An aspartate in a loop, with antibody tyrosines gathered around it, was the most distinctive residue of this site on a BIG2 domain-containing protein from Bifidobacterium. Every structure and binding effect described here was computed, not measured.

Target sequence: MTAVAVTAADGNTKPSVVQGATLALKATATHADETTVDVTMQATFSSKDVGVATVDGRTLTAVKAGSARITASYGGATSPDFAVTVTAPSS

Starting antibody Fv: VH: EVQLVQSGAEVKKPGASVKVSCKASGYTFTNYDIHWVRQAPGQGLEWIGGIELDQGRKIYRRKFQGRVTMTADTSTSTVYMELSSLRSEDTAVYYCARTYYGAFAYWGQGTLVTVSS VL: DVQVTQSPSSLSASVGDRVTITCRSSQSLLTLSGTNVLSWYLHKPGKAPQLLIYEASNRFSGVPDRFSGSGSGTDFTLTISSLQPEDFATYYCMQHLGHKRTFGQGTKVEIK

Folding the sequences together gives this model.
Amino acid sequence: MTAVAVTAADGNTKPSVVQGATLALKATATHADETTVDVTMQATFSSKDVGVATVDGRTLTAVKAGSARITASYGGATSPDFAVTVTAPSS
Amino acid sequence: EVQLVQSGAEVKKPGASVKVSCKASGYTFTNYDIHWVRQAPGQGLEWIGGIELDQGRKIYRRKFQGRVTMTADTSTSTVYMELSSLRSEDTAVYYCARTYYGAFAYWGQGTLVTVSS
Amino acid sequence: DVQVTQSPSSLSASVGDRVTITCRSSQSLLTLSGTNVLSWYLHKPGKAPQLLIYEASNRFSGVPDRFSGSGSGTDFTLTISSLQPEDFATYYCMQHLGHKRTFGQGTKVEIK
Repeated sequence: MTAVAVTAADGNTKPSVVQGATLALKATATHADETTVDVTMQATFSSKDVGVATVDGRTLTAVKAGSARITASYGGATSPDFAVTVTAPSS
Repeated sequence: EVQLVQSGAEVKKPGASVKVSCKASGYTFTNYDIHWVRQAPGQGLEWIGGIELDQGRKIYRRKFQGRVTMTADTSTSTVYMELSSLRSEDTAVYYCARTYYGAFAYWGQGTLVTVSS
Repeated sequence: DVQVTQSPSSLSASVGDRVTITCRSSQSLLTLSGTNVLSWYLHKPGKAPQLLIYEASNRFSGVPDRFSGSGSGTDFTLTISSLQPEDFATYYCMQHLGHKRTFGQGTKVEIK
């Protein structure tokens, strides 16, 4: 049984990204024996909220202020929603 | 700035338990994991375990399984490590640390726990 | 469990020397994403450990350029290009494959 989770590459589970900036994504798979594996290069990332943030490969681009839900799929499993907050630029 | 502030030194007798606190500030508490590392006198660094604060998952080194419990209080941004059935070899400085790319980038100041009869 | 072994256990050096410390893992630390889950720390008595290098080769913020990490898979090296007085300390590698951590036994760098 494989479970998948998404974080920012640095491990941040609830990142904020300024509009126009990018964020590197990471996917981790947990196997039935509870071993974990970094599957970032093998996972398919998707955004449920493309008006707020888009993904290309494993890179998120912040488009418009709001909250975006990102998932990763690997080995027949899909991650829970990973929330990314996009903030407006100051000034 | 990220800060981890630990509770003060403890003196315990064999067989007792100790609970060390680690209060985090300067970041959103549930965004990163916190781990515990100790160093006994004359020894190297030893990982005890960690807690994933987003989902509450805990991972302990097998050596400590059954004697260690890690908990968190999100309302106070505080992690606790409780070690039971203390022995003299548990005398050590205990550190909490926050992860960054899986490495331990930010450390508490350390808490000396002395176990003596 | 993944074991990491450092070499040497101790060394004596003078200010200005180039120092090389190795860390060998019982399993490959290279993930499927192409990153190595290996980090290096500096530890002085009475102080908390300090992160030097993460993901085998990335210098942590504020760490001087004389510190560098290299290697991949099972063999890793920390290099101090020109040893400074503040660098006399014990150095540790740590692996975090599978979320569990293992420290090497440490390498004590002493003044000659």

HC and LC mark the binder's heavy and light chains, each numbered sequentially rather than by an antibody scheme. At the start, the HC covered the target loop from A9 to K14, including that aspartate, D10, while the LC lay along target T36 to Q42.

The first variant combined R to T at HC position 57 with G to P at LC position 98. The arginine had grazed target T30, E34 and T36, and the glycine had brushed T36. It ranked lower than the start in the prediction and was dropped. No reliable binding mode emerged, so the contacts could not show whether the lost charge or the stiffer loop mattered.

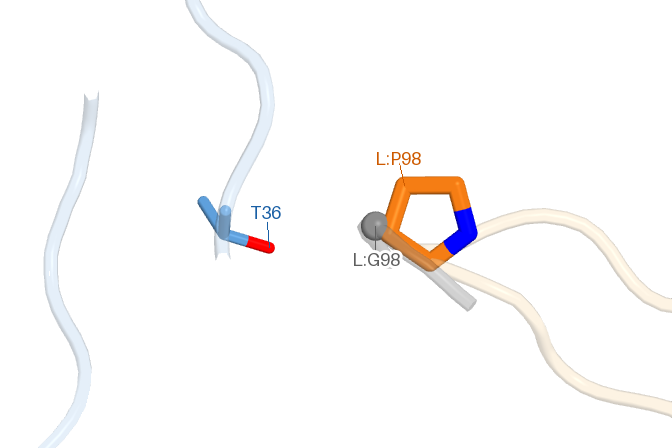
G to P at LC position 98 beside target T36, with the old residue in gray, the new one in orange and the target in blue. In every panel, a dashed line is a polar contact in that particular model; some don't hold up in repeat predictions, and the text doesn't count them.

Next came T to S at HC position 28, a CDR-H1 residue with no lasting target contact. Computed binding went up, making this the best design so far. The serine made no steady contact either, although LC S33 gained packing against target D38 and a hydrogen bond to its backbone. Any effect was probably indirect.

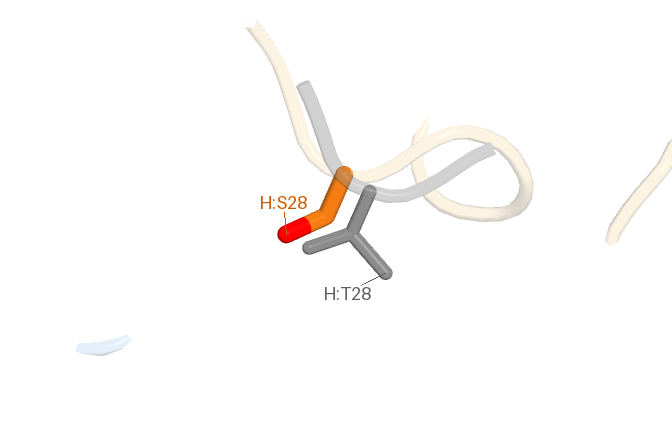
T to S at HC position 28, with no target residue near enough to draw.

Y to N at HC position 100 was paired with G to N at LC position 98. The tyrosine had rested against target D10, while the glycine had only skimmed T36. The pair was predicted to be deleterious and was not kept. LC N98 met target T35 and hydrogen-bonded to the T36 backbone, but HC N100 hardly reached D10. Losing the ring may have outweighed the LC gains.

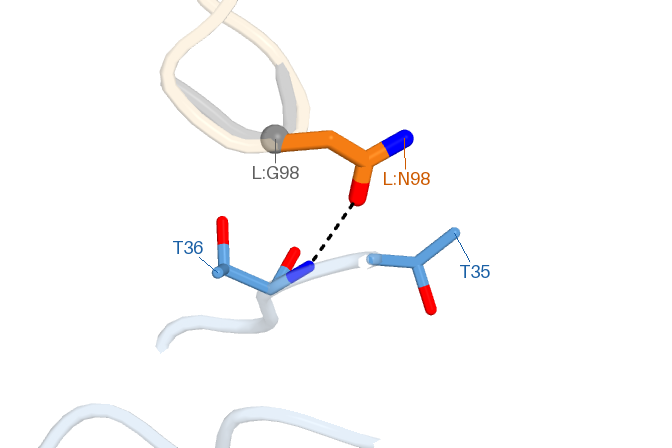
G to N at LC position 98, with target T35 and T36.

Another variant made G to D substitutions at both HC position 102, which had no persistent contact, and LC position 98, just within reach of target T36. It came out ahead in the prediction, and both were carried forward. HC D102 formed a salt bridge with target K26, and LC D98 packed against T35. The new charge pair was a plausible contributor, though it was not tested alone.

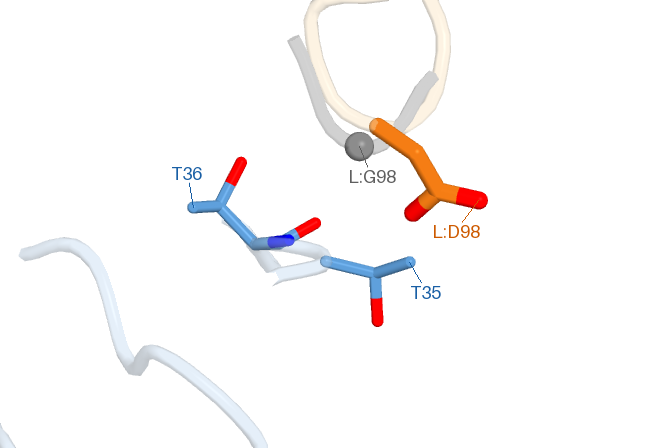
G to D at LC position 98, with target T35 and T36.

In CDR-L1, T to E at LC position 31 came with S to M at LC position 33. The threonine had leaned on target D38. The serine had nestled against target D38, T40 and M41, hydrogen-bonding to their backbones and the D38 side chain. Computed binding went down sharply, and neither was retained. There was no dependable pose, but methionine could not have supplied the hydroxyl's bonds and may have been too long.

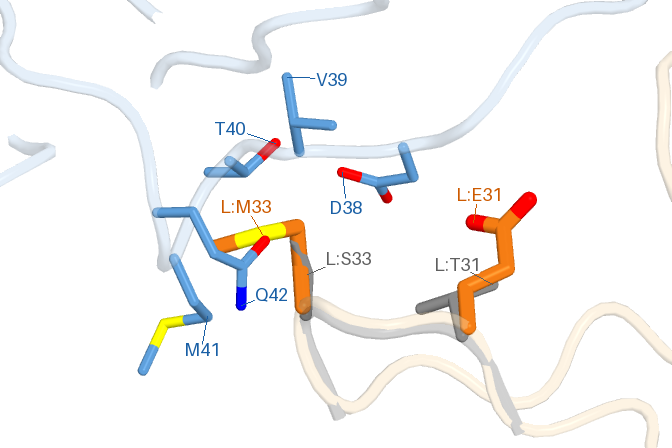
T to E at LC position 31 and S to M at LC position 33, overlaid on the earlier pose beside target D38 to Q42.

Y to K at HC position 32 was then tried with Y to S at HC position 100. HC Y32 had covered target D10, G11 and N12, hydrogen-bonding to D10 and N12, and HC Y100 had also touched D10. This variant was expected to reduce affinity greatly and was discarded. It could not be placed with confidence. Presumably a positive charge near the aspartate was no replacement for the aromatic surfaces.

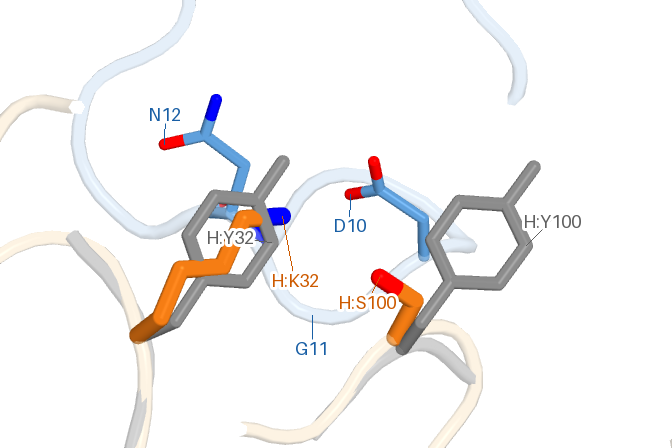
Y to K at HC position 32 and Y to S at HC position 100, overlaid on the earlier pose with target D10, G11 and N12.

N to L at HC position 31 accompanied S to W at LC position 33. The asparagine had hydrogen-bonded along target N12 to K14, and the serine to target D38, T40 and M41. The prediction put this variant far behind, leaving the best design so far unchanged. Its pose was uncertain. Both substitutions put hydrophobic bulk where a compact polar group had fitted, so either could have been responsible.

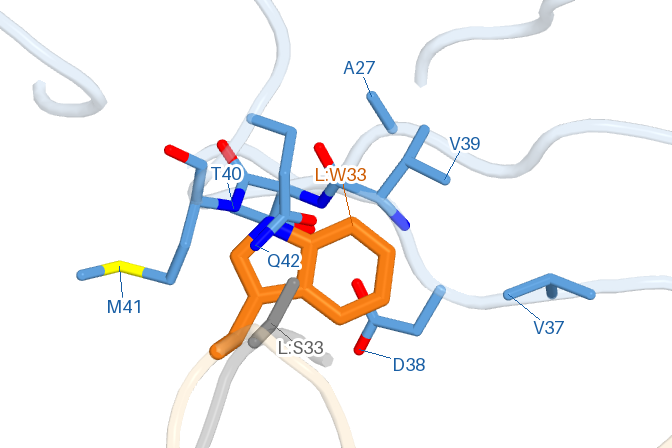
S to W at LC position 33, overlaid on the earlier pose with target A27 and V37 to Q42.

Three LC substitutions followed together: T to D at position 31, D to S at position 98 and H to R at position 99. The old residues had packed against target D38, T35 and T36 respectively, with the histidine also hydrogen-bonding to T36. The set was expected to enhance affinity and became the best design so far. LC R99 stayed against T36, bonded to it through its own backbone and reached the target E34 backbone, while LC S98 still touched T35. LC D31 sat close to the like charge of target D38, a possible cost that the other changes may have covered.

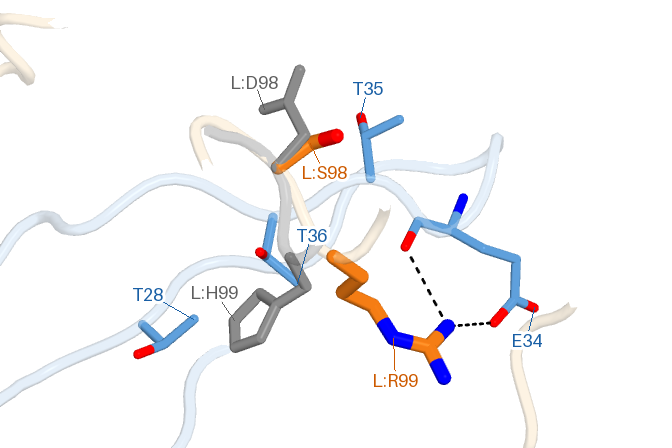
D to S at LC position 98 and H to R at LC position 99, with target T28, E34, T35 and T36.

S to D at LC position 98 then restored the aspartate alone, replacing a serine that lay against target T35. Computed binding went down, so the serine stayed. The aspartate exchanged that packing for a hydrogen bond to the target T36 backbone. A small neutral group perhaps suited this strand, flanked by acidic residues, better than a carboxylate did.

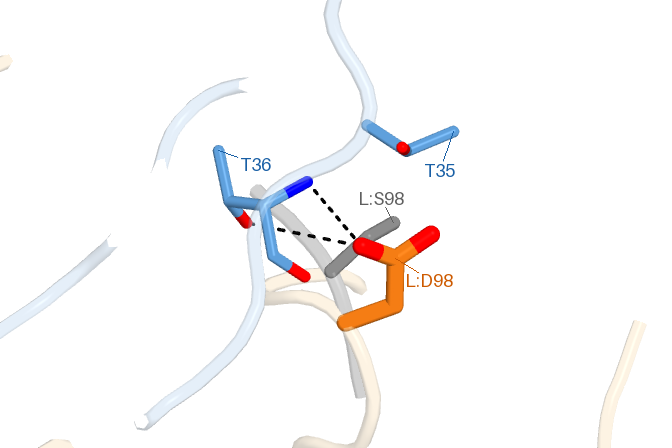
S to D at LC position 98, with target T35 and T36.

N to D at HC position 31 was combined with R to H at LC position 99. The asparagine had hydrogen-bonded to target N12 and T13, and the arginine to E34 and T36. Predicted to be strongly deleterious, the pair was set aside. HC D31 kept the T13 bonds and gained a salt bridge to target K14 but lost the N12 bond, while LC H99 merely packed against T36. The new charge pair apparently did not repay the missing hydrogen bonds.

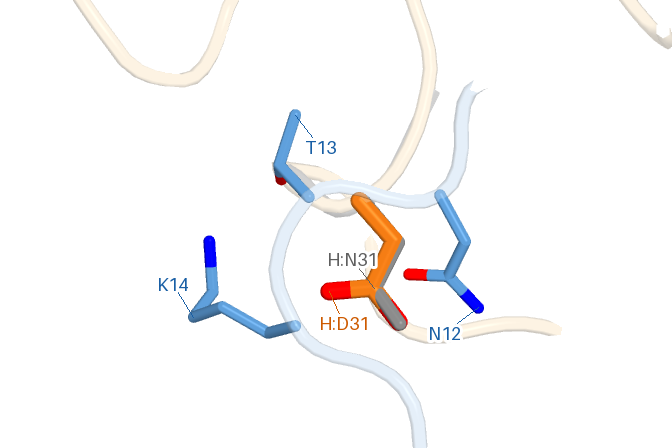
N to D at HC position 31, with target N12, T13 and K14.

R to E at HC position 57 reversed the charge of a CDR-H2 residue that by now hydrogen-bonded to target T30. The variant ranked far lower in the prediction, and the arginine remained. The glutamate found no stable partner. Besides losing the bond, it may have been repelled by nearby target E34.

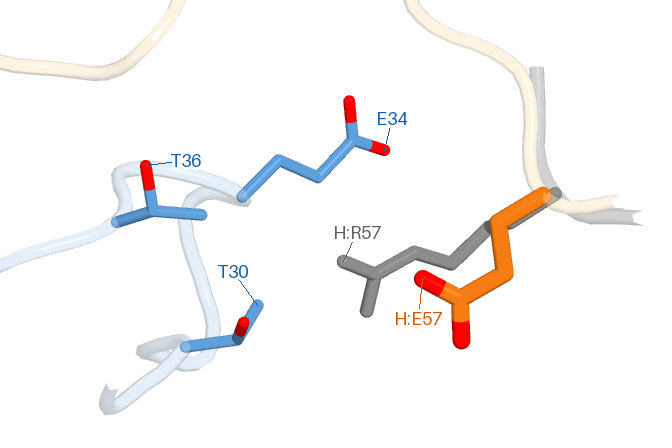
R to E at HC position 57, with target T30, E34 and T36.

Y to Q at HC position 32 replaced just the ring lying across target D10, G11 and N12. Computed binding fell steeply, so the tyrosine was kept. No trustworthy pose was obtained. Since glutamine can also form hydrogen bonds, the result suggested that the ring's flat surface and its placement of the hydroxyl mattered.

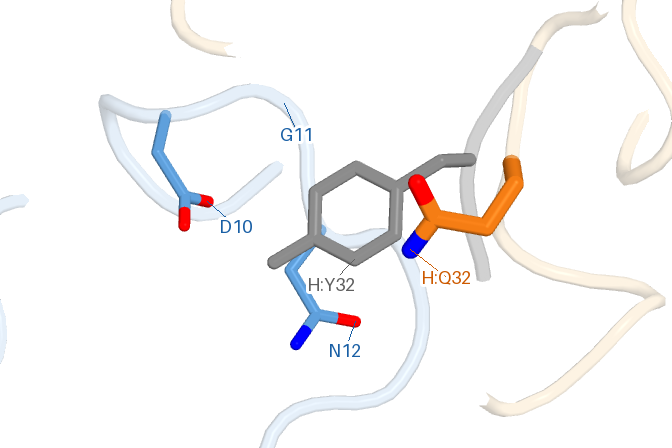
Y to Q at HC position 32, overlaid on the earlier pose with target D10, G11 and N12.

A broader HC variant carried N to W at position 31, Y to Q at position 32 and D to I at position 54. The first two had held target D10 through T13, while the aspartate had touched T13 and formed a salt bridge with K14. It came out far behind in the prediction and was dropped. With no convincing pose, and with the glutamine already costly alone, little could be concluded about the other two substitutions.

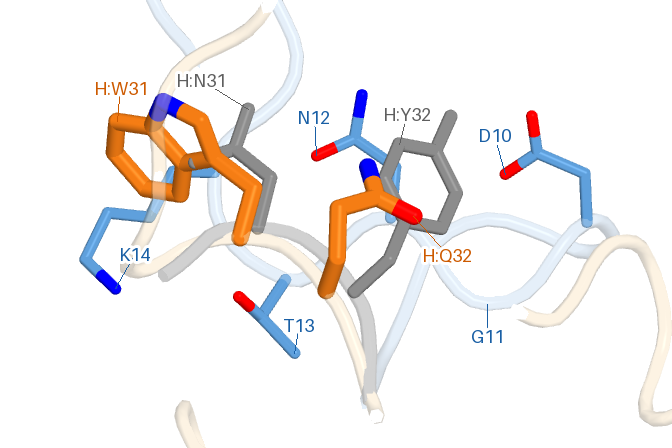
N to W at HC position 31 and Y to Q at HC position 32, overlaid on the earlier pose with target D10 to K14.

S to D at LC position 33 altered the serine bonded to target D38 and to the backbone of D38, T40 and M41. This was expected to reduce affinity substantially, and the serine stayed. The aspartate packed against D38 and M41 without those bonds, bringing like charges together. Elsewhere, LC D31 gained a bond to the target D38 backbone, and HC Y32 lost its bond to target N12. Repulsion and the missing hydroxyl were the likely causes.

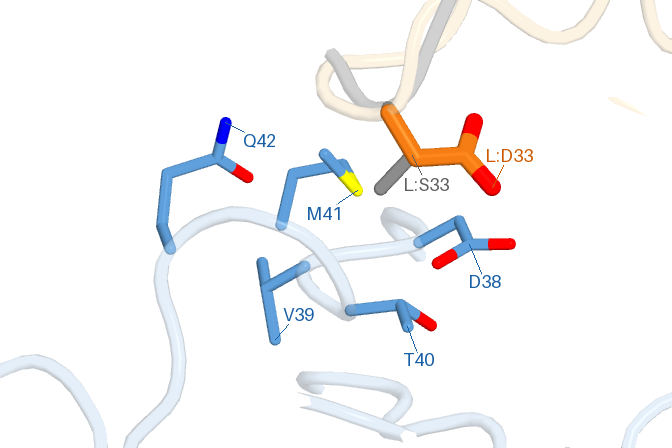
S to D at LC position 33, with target D38 to Q42.

In CDR-L3, L to Y at LC position 97 was joined by R to N at LC position 99. The leucine had only brushed target T36, whereas the arginine had packed against it and bonded to both it and the E34 backbone. The variant ranked higher in the prediction, and both substitutions were kept. LC Y97 still scarcely met T36. LC N99 preserved the E34 bond and lay against T35 and T36, while LC S98 lost its T35 packing. The shorter amide may have fitted the strand better, but the contacts did not clearly explain the gain.

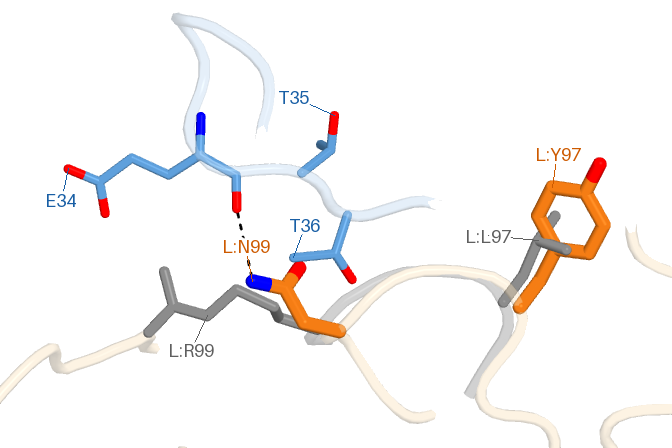
L to Y at LC position 97 and R to N at LC position 99, with target E34, T35 and T36.

That variant was the best overall: VH: EVQLVQSGAEVKKPGASVKVSCKASGYSFTNYDIHWVRQAPGQGLEWIGGIELDQGRKIYRRKFQGRVTMTADTSTSTVYMELSSLRSEDTAVYYCARTYYDAFAYWGQGTLVTVSS VL: DVQVTQSPSSLSASVGDRVTITCRSSQSLLDLSGTNVLSWYLHKPGKAPQLLIYEASNRFSGVPDRFSGSGSGTDFTLTISSLQPEDFATYYCMQHYSNKRTFGQGTKVEIK

It differed from the start by HC S28 and D102 and LC D31, Y97, S98 and N99. In the prediction it ranked far higher than the start, with a confidently modelled interface.

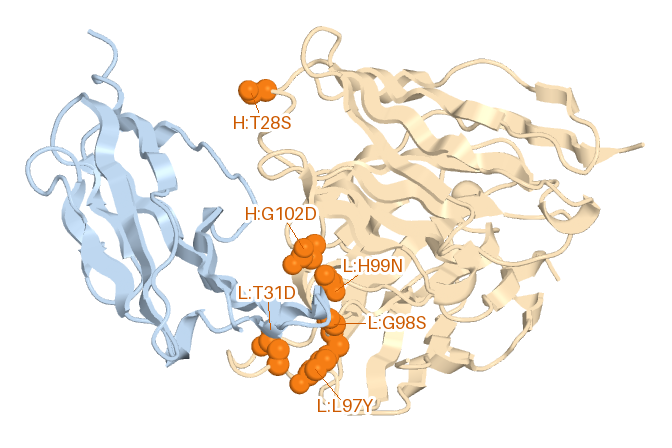
The whole final complex, with the target in pale blue, the binder in pale orange and side chains that differ from the start as orange spheres.

For the target loop from A9 to K14, the predictions favored aromatic and polar side chains. Tyrosines at HC positions 32, 100 and 101 surrounded target D10, with the clearest evidence for HC Y32. HC N31 bonded to target N12 and T13, and HC T30 and D54 engaged K14. Nearby, the favored design offered an acid at HC position 102 for target K26 and kept arginine at HC position 57.

Along target E34 to Q42, the predictions favored compact polar residues able to bond to the target backbone: serine at LC position 33 above all, serine over aspartate at LC position 98, and asparagine or arginine at LC position 99. They argued against removing the rings around target D10, putting an acid at HC position 57 or LC position 33, and probably against any bulky replacement for LC S33.